Interviewer: How does an antibody grip a patch where charged side chains sit right beside greasy ones? That is the problem on this mostly helical face of the cyanobacterial phycocyanobilin lyase alpha subunit.

The target sequence is: MIEPFVEHFVPKVQFAAARALYQLTENPMYGERLVKGLQEKTLQVRRSALMDLGAIGYLEAVDAIAKTLAENSLKLIALKGILEHHLTKRSLTQELDNDLVHLMNLMDSLL

The starting antibody Fv is: VH: QVQLQESGPGLVAPSQSLSITCTVSGFSLTDNFVNWVRQPPGKGLEWLGMILPGGRTSYNSALKSRLSISKDNSKSQVFLKMNSLHTDDTARYYCARQPDVAMDYWGQGTTLTVSS VL: DIVLTQSPASLSASVGETVTITCRASGNLYNILAWYQQKQGKSPQLLVYYASKLFDGVPSRFSGSGSGTQYSLKINSLQPDDFGSYYCQHQYGYTWTFGGGTKLEIK

In silico complex, binder last:
Amino acid sequence: MIEPFVEHFVPKVQFAAARALYQLTENPMYGERLVKGLQEKTLQVRRSALMDLGAIGYLEAVDAIAKTLAENSLKLIALKGILEHHLTKRSLTQELDNDLVHLMNLMDSLL
Amino acid sequence: QVQLQESGPGLVAPSQSLSITCTVSGFSLTDNFVNWVRQPPGKGLEWLGMILPGGRTSYNSALKSRLSISKDNSKSQVFLKMNSLHTDDTARYYCARQPDVAMDYWGQGTTLTVSS
Amino acid sequence: DIVLTQSPASLSASVGETVTITCRASGNLYNILAWYQQKQGKSPQLLVYYASKLFDGVPSRFSGSGSGTQYSLKINSLQPDDFGSYYCQHQYGYTWTFGGGTKLEIK
């Protein structure tokens, strides 16, 4: 039997730790912690999660980024950061997978 | 509270396909990773793959061409499919919950025998 | 591409002894390492995560330690219920890796 460990910490400190750990380990669990920040009721927390997800290039977050209640300009910055992260890692002419095409369509929808 | 239970066919002929269902309760598939692990008789644990809260999957590279993991969040079910079965696929198959960096709850496992 | 090497592969010990099982990694694990116990005919059970954090309900005679590429599971005052197999595990990116296991037998 496991009790849920939902703690009410200062979210900015918790998310900075998740960002750093994702960058060190590439473990998607830390990316998913930042995705949960997009559902927080405080706008400043949602803005910080957008910035962190864009900075780490967490591709799994793109739908949550598009849906969160925040400025479209910040969503576009985050999605652009994710796109640039993945374009830098691969040859553009070799393969564009469905995830990157979906990301580009989400960016178009926010303009 | 947290429970996972695998159900599968038990016995399958070579070259056919396996489908195993993991039914979960006490937690949400939208908040947790679920992993598939197998164990051949008398041998160690082998990770097969996982499904993320958002539905993306990752697989053991040696088995990737034969594996497919999917889920139905509303039914609290995760599915493992494996094609082109071989006798070496005989094993006990487990699903396990991952709320953080470890697999904290495991199902009982279901035994698959691949026999001609 | 992380490889986990457990040692020893098997171990015999008496009730009351203290035993140590090691897990060596081919690269830095950043303490993202778990230990599991599997008794004969049962599912694996989580003992330790984050290298040293004891999972709920696990007796305090179990402890994990280590950092970087070298990790250990220690069992103080071995009980008859402790024999079985022990596995270390790491997650790097989207991939999980198990160690080969250590079989603990009671003399």

Designer: Every structure and outcome here is a model's prediction, and none is a measurement. H: and L: mark the antibody's heavy and light chains, each numbered sequentially, and unprefixed residues are the target's.

At the start, H:Phe33 lies against Pro28, Met29 and Glu32, with L:Tyr94 also on Pro28. H:Arg56 forms salt bridges with Glu60 and Asp99, and H:Asp100 with Arg33. The light chain covers Leu24, Thr25, Asn27 and Tyr30.

Interviewer: In the first trial, can H:D31P with H:P99A out-bind the starting design?

Designer: No, it is predicted to tie. H:Asp31 only grazes Lys36, and proline there makes no lasting contact. H:Ala99 brushes Met29 as the proline did. The pose shifts and L:Tyr30 leaves Thr25, but neither replaced side chain seems to contribute much.

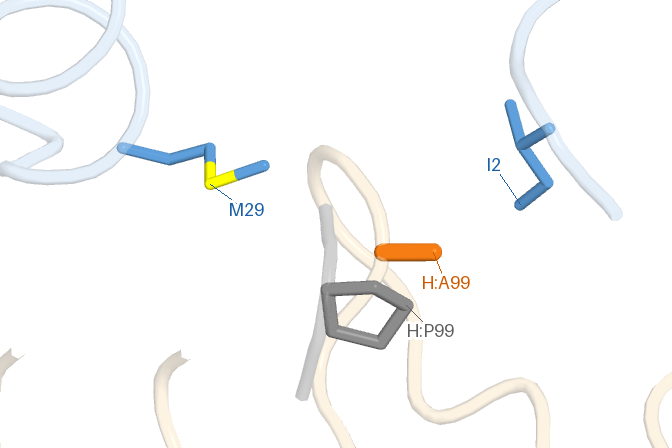
H:P99A beside the target's Ile2 and Met29, with the old side chain in gray, the new in orange and target residues in blue. Here and below, any dashes link polar atoms that lie close in one sampled model; the description keeps to bonds found in a majority of the models.

Interviewer: Do H:N32S and L:Y92A make the antibody less effective at binding?

Designer: No, it is about equally effective in the model. H:32 has no stable contact either way. Alanine at L:92 gives up a faint touch on Thr25, and the neighbouring L:Gly93 loses its backbone hydrogen bond to that residue, apparently at little cost.

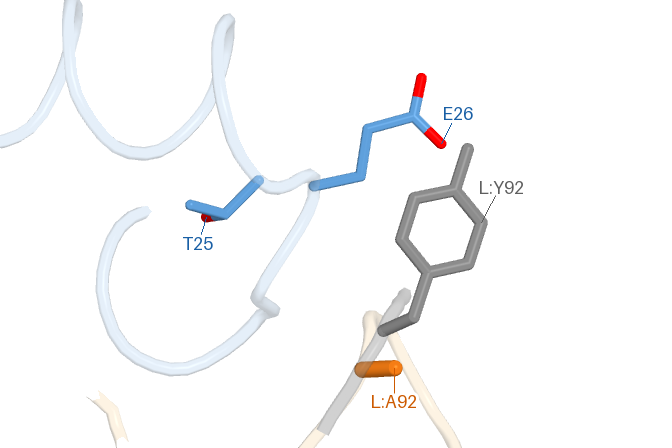
L:Y92A near Thr25 and Glu26.

Interviewer: Do H:R56T, L:I32Y, L:Y50L and L:Y94W leave binding intact?

Designer: No, predicted binding is severely impaired. Threonine cannot keep the salt bridges of H:Arg56, and leucine cannot keep the hydrogen bond from L:Tyr50 to Tyr30. Larger rings also replace L:Ile32, on Thr25 and Tyr30, and L:Tyr94, on Pro28. No reliable pose emerges, so the blame cannot be divided.

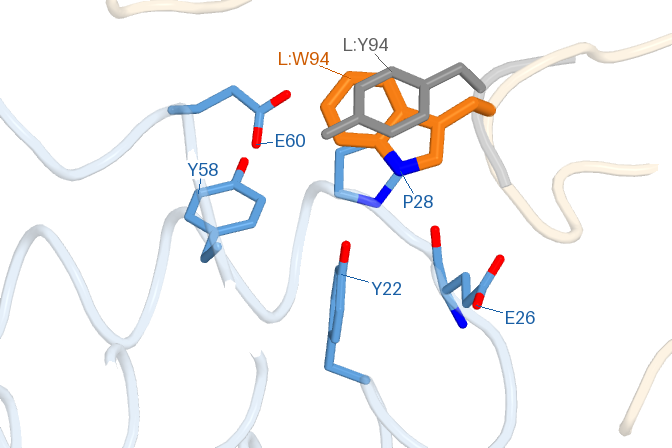
L:Y94W with Tyr22, Glu26, Pro28 and Glu60.

Interviewer: Does combining H:P53Y, H:R56G, H:P99L and H:V101E enhance binding?

Designer: No, it reduces predicted binding. In a shifted pose, H:Glu101 hydrogen-bonds to Asn27 and Tyr30, which valine hardly reached, and H:Tyr53 adds Lys36 to the proline's contact with Glu32. But H:Leu99 loses touch with Met29, and H:Gly56 abandons Glu60 and Asp99. The lost salt bridges may outweigh the gains.

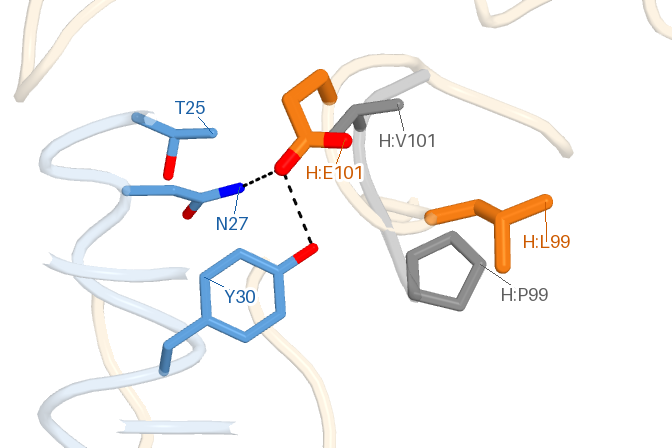
H:V101E and H:P99L near Thr25, Asn27 and Tyr30, with the old binder laid onto the new pose.

Interviewer: Could you help me understand how H:F33N and H:D104I affect recognition?

Designer: Recognition is predicted to suffer. The phenylalanine ring spans Pro28, Met29 and Glu32, whereas asparagine reaches only Met29. H:104 stays off the target, so I suspect the polar side chain on a largely nonpolar patch, though an indirect effect of H:D104I is possible.

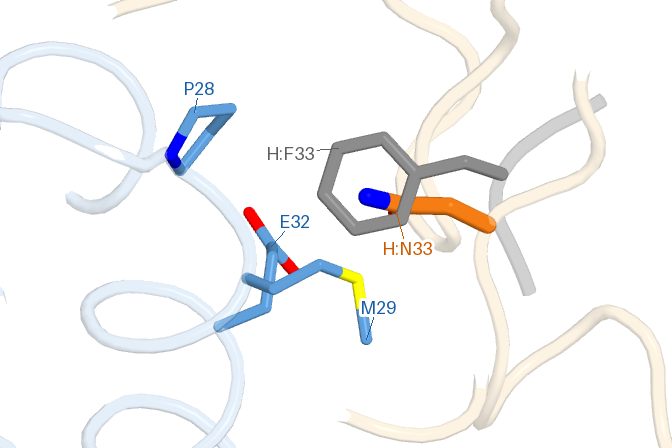
H:F33N against Pro28, Met29 and Glu32.

Interviewer: Can H:N32S, L:Y30K, L:Q91E and L:Y92R out-bind the best design so far?

Designer: No, the variant falls far short in the prediction, with no dependable pose. Lysine replaces a ring resting on Leu24 and Thr25, and glutamate puts a charge where L:Gln91 hydrogen-bonds to Asn27. Either could be costly, while the old residues at H:32 and L:92 contribute little direct contact.

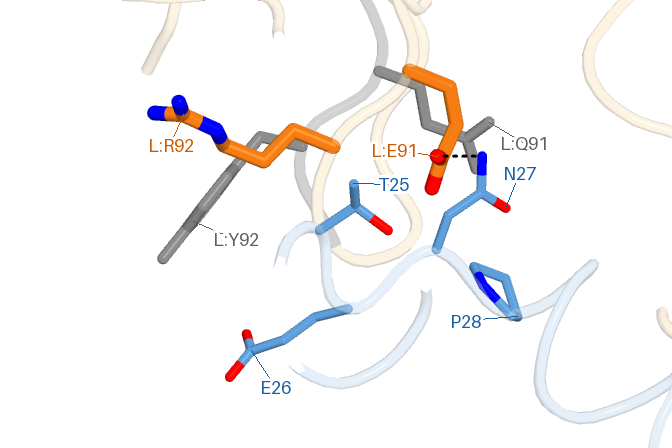
L:Q91E and L:Y92R beside Thr25, Glu26, Asn27 and Pro28.

Interviewer: Do H:V34M, L:Y30K, L:F55Y and L:Q91E make it less effective?

Designer: Yes, less effective by prediction, and again the pose is uncertain. H:Val34 and L:Phe55 have no regular target contact. L:Y30K and L:Q91E recur from the previous trial, which casts suspicion on charges at those positions without separating them.

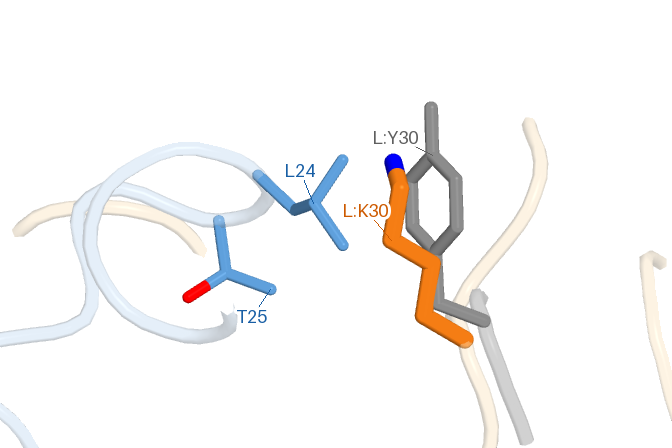
L:Y30K next to Leu24 and Thr25.

Interviewer: Do L:I32Y and L:Y94W by themselves leave binding intact?

Designer: No, they impair predicted binding. L:Trp94 keeps Pro28, adds Glu26 and Glu60, and hydrogen-bonds to the Glu26 backbone. L:Tyr32 keeps Tyr30 but trades Thr25 for Met29, while L:Gln91 no longer nestles against Asn27. The extra bulk may disturb the fit around that loop.

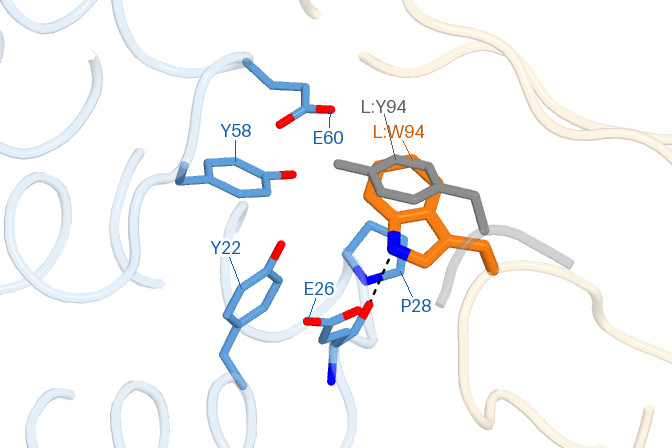
L:Y94W among Tyr22, Glu26, Pro28 and Glu60.

Interviewer: Does the variant with H:D100V and L:G93H enhance binding?

Designer: No, computed binding drops. Valine forfeits the salt bridge to Arg33 and merely skims Met29. Histidine packs against Glu26 and hydrogen-bonds to it, but the glycine's backbone bond to Thr25 goes. Since that bond was lost cheaply earlier, I lean toward the missing salt bridge as the cause.

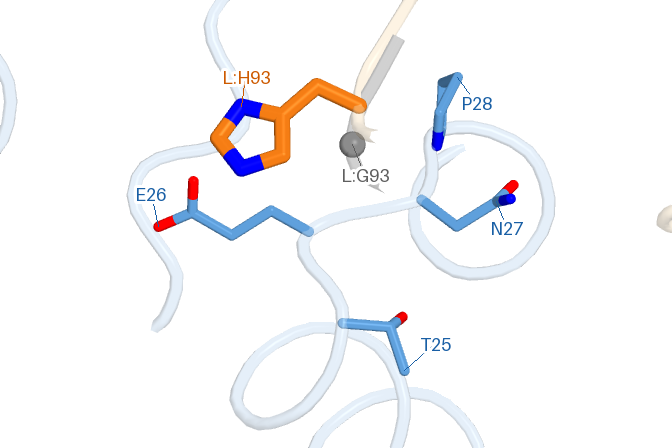
L:G93H along Thr25, Glu26, Asn27 and Pro28.

Interviewer: What do H:R56E and L:Y50V do to recognition?

Designer: It suffers in the model. Glutamate at H:56 loses Glu60 and Asp99, as like charges would suggest, and valine at L:50 cannot hydrogen-bond to Tyr30. The pose moves, and H:Leu52 also comes off Glu60. Charge reversal is a plausible culprit, though it is not isolated.

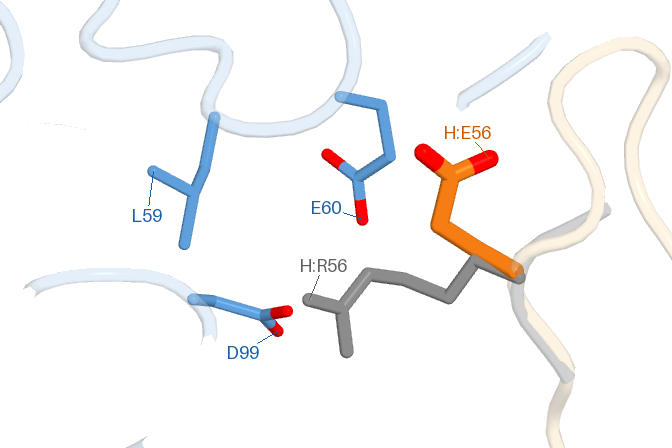
H:R56E with Leu59, Glu60 and Asp99.

Interviewer: Can H:P53N, H:D100N, L:Y92F and L:Y94A out-bind the best design so far?

Designer: No, predicted binding is much weaker, and no convincing pose is found. H:Asn100 lacks the charge that pairs with Arg33, and L:Ala94 lacks the ring that covers Pro28. The contact of H:Pro53 with Glu32 and the slight one of L:Tyr92 with Thr25 are altered too, so several losses may add up.

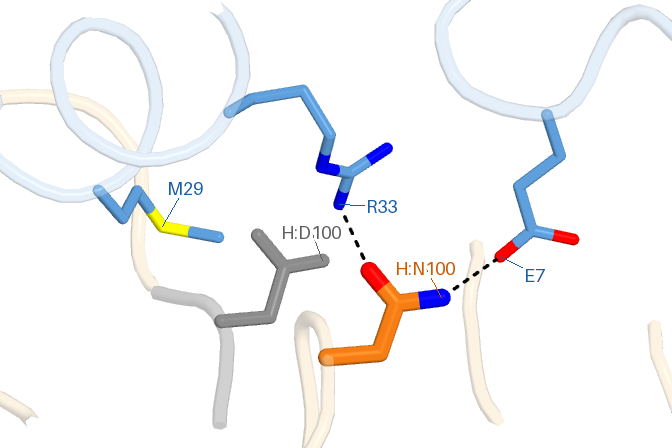
H:D100N near Glu7, Met29 and Arg33.

Interviewer: Do H:L52N, H:R56K, H:P99F and L:Y92T make it less effective?

Designer: Yes, it is expected to bind less well. H:Lys56 keeps the bridge to Glu60 but not Asp99, and H:Asn52 scarcely reaches Glu60, where leucine packed. H:Phe99 loses the touch on Met29, while L:Thr92 still grazes Thr25. The pose shifts and H:Asp100 swaps its Arg33 bridge for a hydrogen bond to Tyr30, so the damage may be partly indirect.

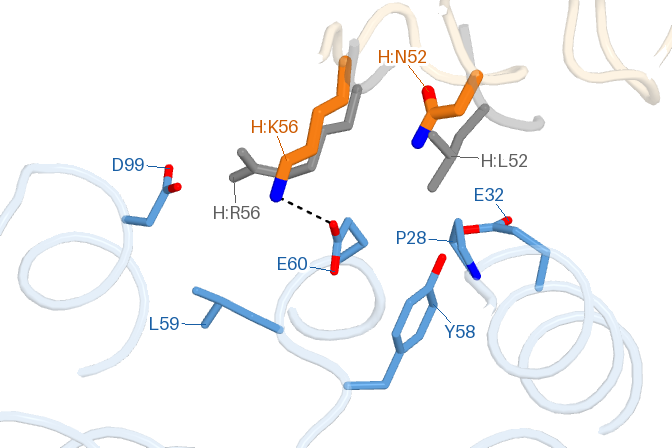
H:R56K and H:L52N with Pro28, Glu32, Glu60 and Asp99.

Interviewer: Do H:L52N and L:F55M leave binding intact?

Designer: No, predicted binding is impaired, and the pose is unresolved. L:Phe55 sits off the target, whereas H:Leu52 rests on Glu60. Both trials with H:Asn52 lose ground, hinting that this position prefers a larger, less polar side chain.

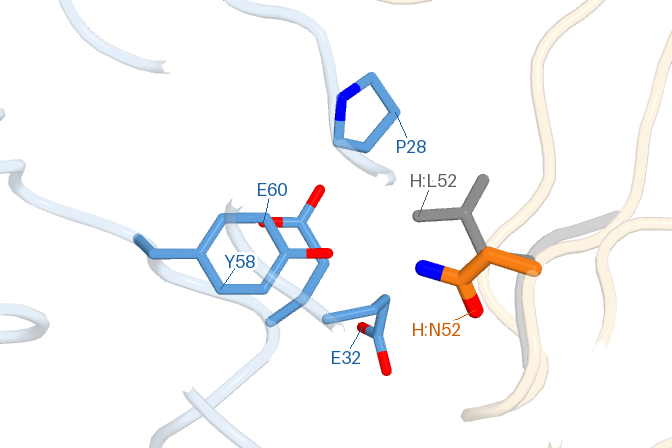
H:L52N near Pro28, Glu32, Tyr58 and Glu60.

Interviewer: Do H:F33L, H:R97Y, L:Y30F and L:Y94L enhance binding?

Designer: No, predicted binding is about unaltered. L:Phe30 keeps Leu24 and Thr25, so the hydroxyl looks dispensable, and H:97 stays clear of the target. H:Leu33 holds only Met29, but L:Leu94 keeps Pro28, and L:Trp96 joins it as the pose shifts. That may explain why leucine at H:33 is tolerated here while the asparagine variant fared worse.

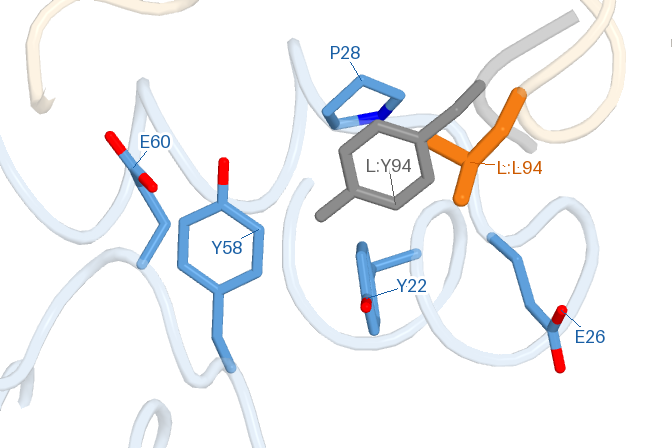
L:Y94L with Tyr22, Glu26, Pro28 and Glu60.

Interviewer: How do H:Y105F and L:Y50R affect recognition?

Designer: It looks essentially the same in the prediction. H:105 makes no steady contact. L:Arg50 exchanges the hydrogen bond to Tyr30 for a salt bridge with Glu3, but comes close to the positive Arg33. Attraction and repulsion may cancel.

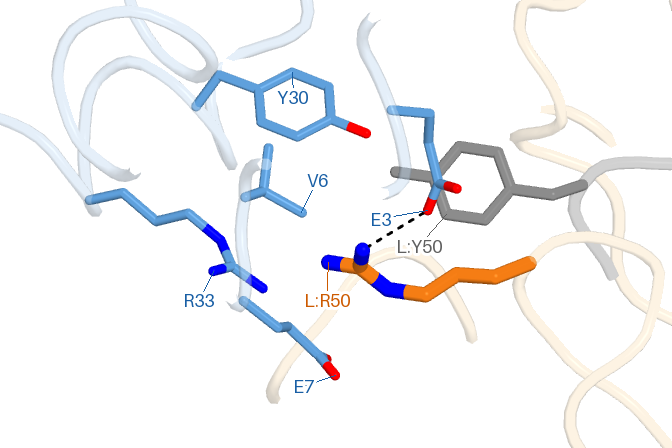
L:Y50R among Glu3, Glu7, Tyr30 and Arg33.

Interviewer: Can H:L52W, H:P53S, L:Y92R and L:Y94R out-bind the best design so far?

Designer: Yes, they are predicted to, and all four are carried forward. H:Trp52 covers Pro28 as well as Glu60, and H:Ser53 hydrogen-bonds to Glu32, where proline only packed. L:Arg92 settles on Thr25, which tyrosine grazed. L:Arg94 keeps Pro28, hydrogen-bonds to Tyr22 and takes over the Glu60 salt bridge from H:Arg56. Arginine suits that spot in principle, with a greasy stem and a charged tip, but no single replacement can claim the gain. L:Y92R also appeared in a much weaker variant, so context matters.

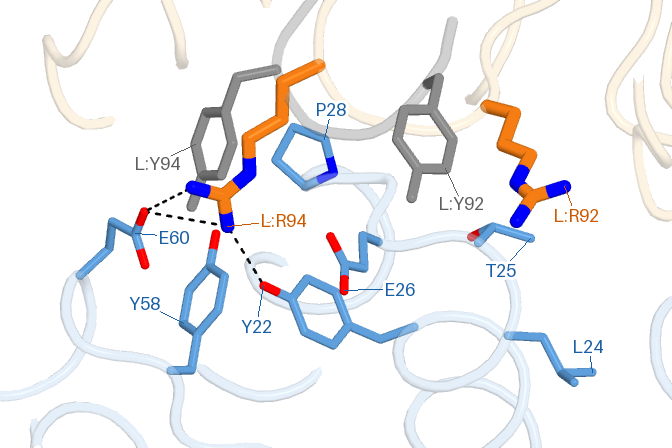
L:Y94R and L:Y92R with Tyr22, Thr25, Pro28 and Glu60.

Interviewer: On that new background, do H:A102S and L:I32L make it less effective?

Designer: No, it is more effective in the model, and both are kept. L:Leu32 retains Thr25 and Tyr30 and adds Asn27, so moving the branch point may improve the fit without adding bulk. H:102 makes no steady contact before or after, but could act through its loop: H:Gln98 and L:Trp96 now meet Met29 in place of H:Val101.

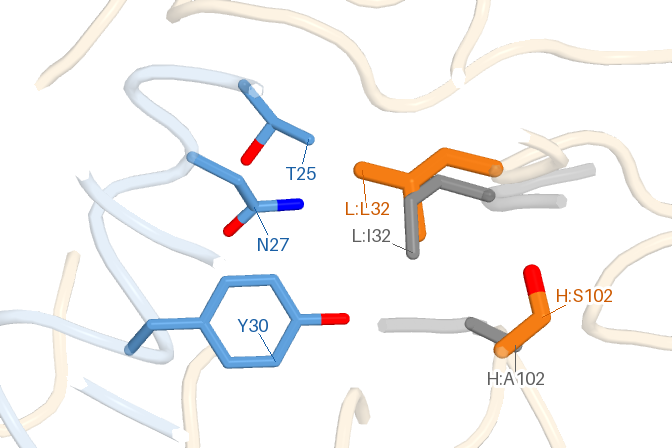
L:I32L and H:A102S with Thr25, Asn27 and Tyr30.

Interviewer: Which design comes out best overall?

Designer: That last one, carrying H:L52W, H:P53S, H:A102S, L:I32L, L:Y92R and L:Y94R. Its predicted binding is far better than the start's, although confidence in the interface is only moderate. The H:Ser53 hydrogen bond does not persist in the final model, while H:Asp31 forms a salt bridge with Lys36.

The final sequence is: VH: QVQLQESGPGLVAPSQSLSITCTVSGFSLTDNFVNWVRQPPGKGLEWLGMIWSGGRTSYNSALKSRLSISKDNSKSQVFLKMNSLHTDDTARYYCARQPDVSMDYWGQGTTLTVSS VL: DIVLTQSPASLSASVGETVTITCRASGNLYNLLAWYQQKQGKSPQLLVYYASKLFDGVPSRFSGSGSGTQYSLKINSLQPDDFGSYYCQHQRGRTWTFGGGTKLEIK

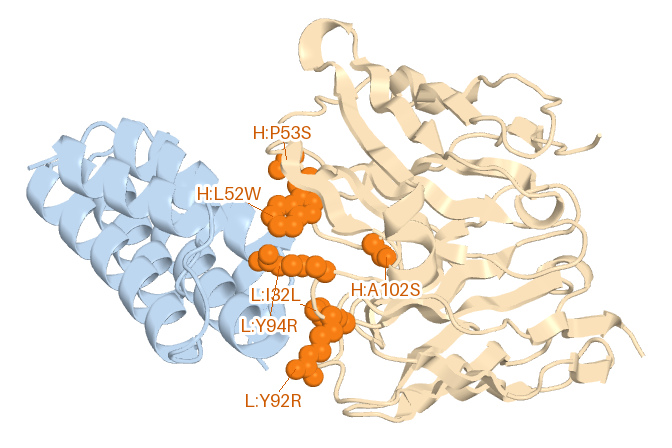
The whole final complex, with the target in pale blue, the binder in pale orange and side chains that differ from the start as orange spheres.

Interviewer: So what does this target want from a binder?

Designer: The predictions favor nonpolar cover over Pro28 and Met29, from H:Phe33, H:Trp52 and L:Trp96. Around Leu24, Thr25, Asn27 and Tyr30, they favor an aromatic ring at L:30, leucine at L:32, neutral glutamine at L:91 and the stem of L:Arg92. Charges should be matched, with H:Asp100 facing Arg33, and L:Arg94 and H:Arg56 beside Glu60.

They disfavor variants with asparagine at H:33 or H:52, no positive charge at H:56, no negative charge at H:100, paired charges at L:30 and L:91, or larger rings at both L:32 and L:94. All these lessons are inferred from combined replacements, and they suggest that new contacts are worth most when the central packing and charge pairing survive.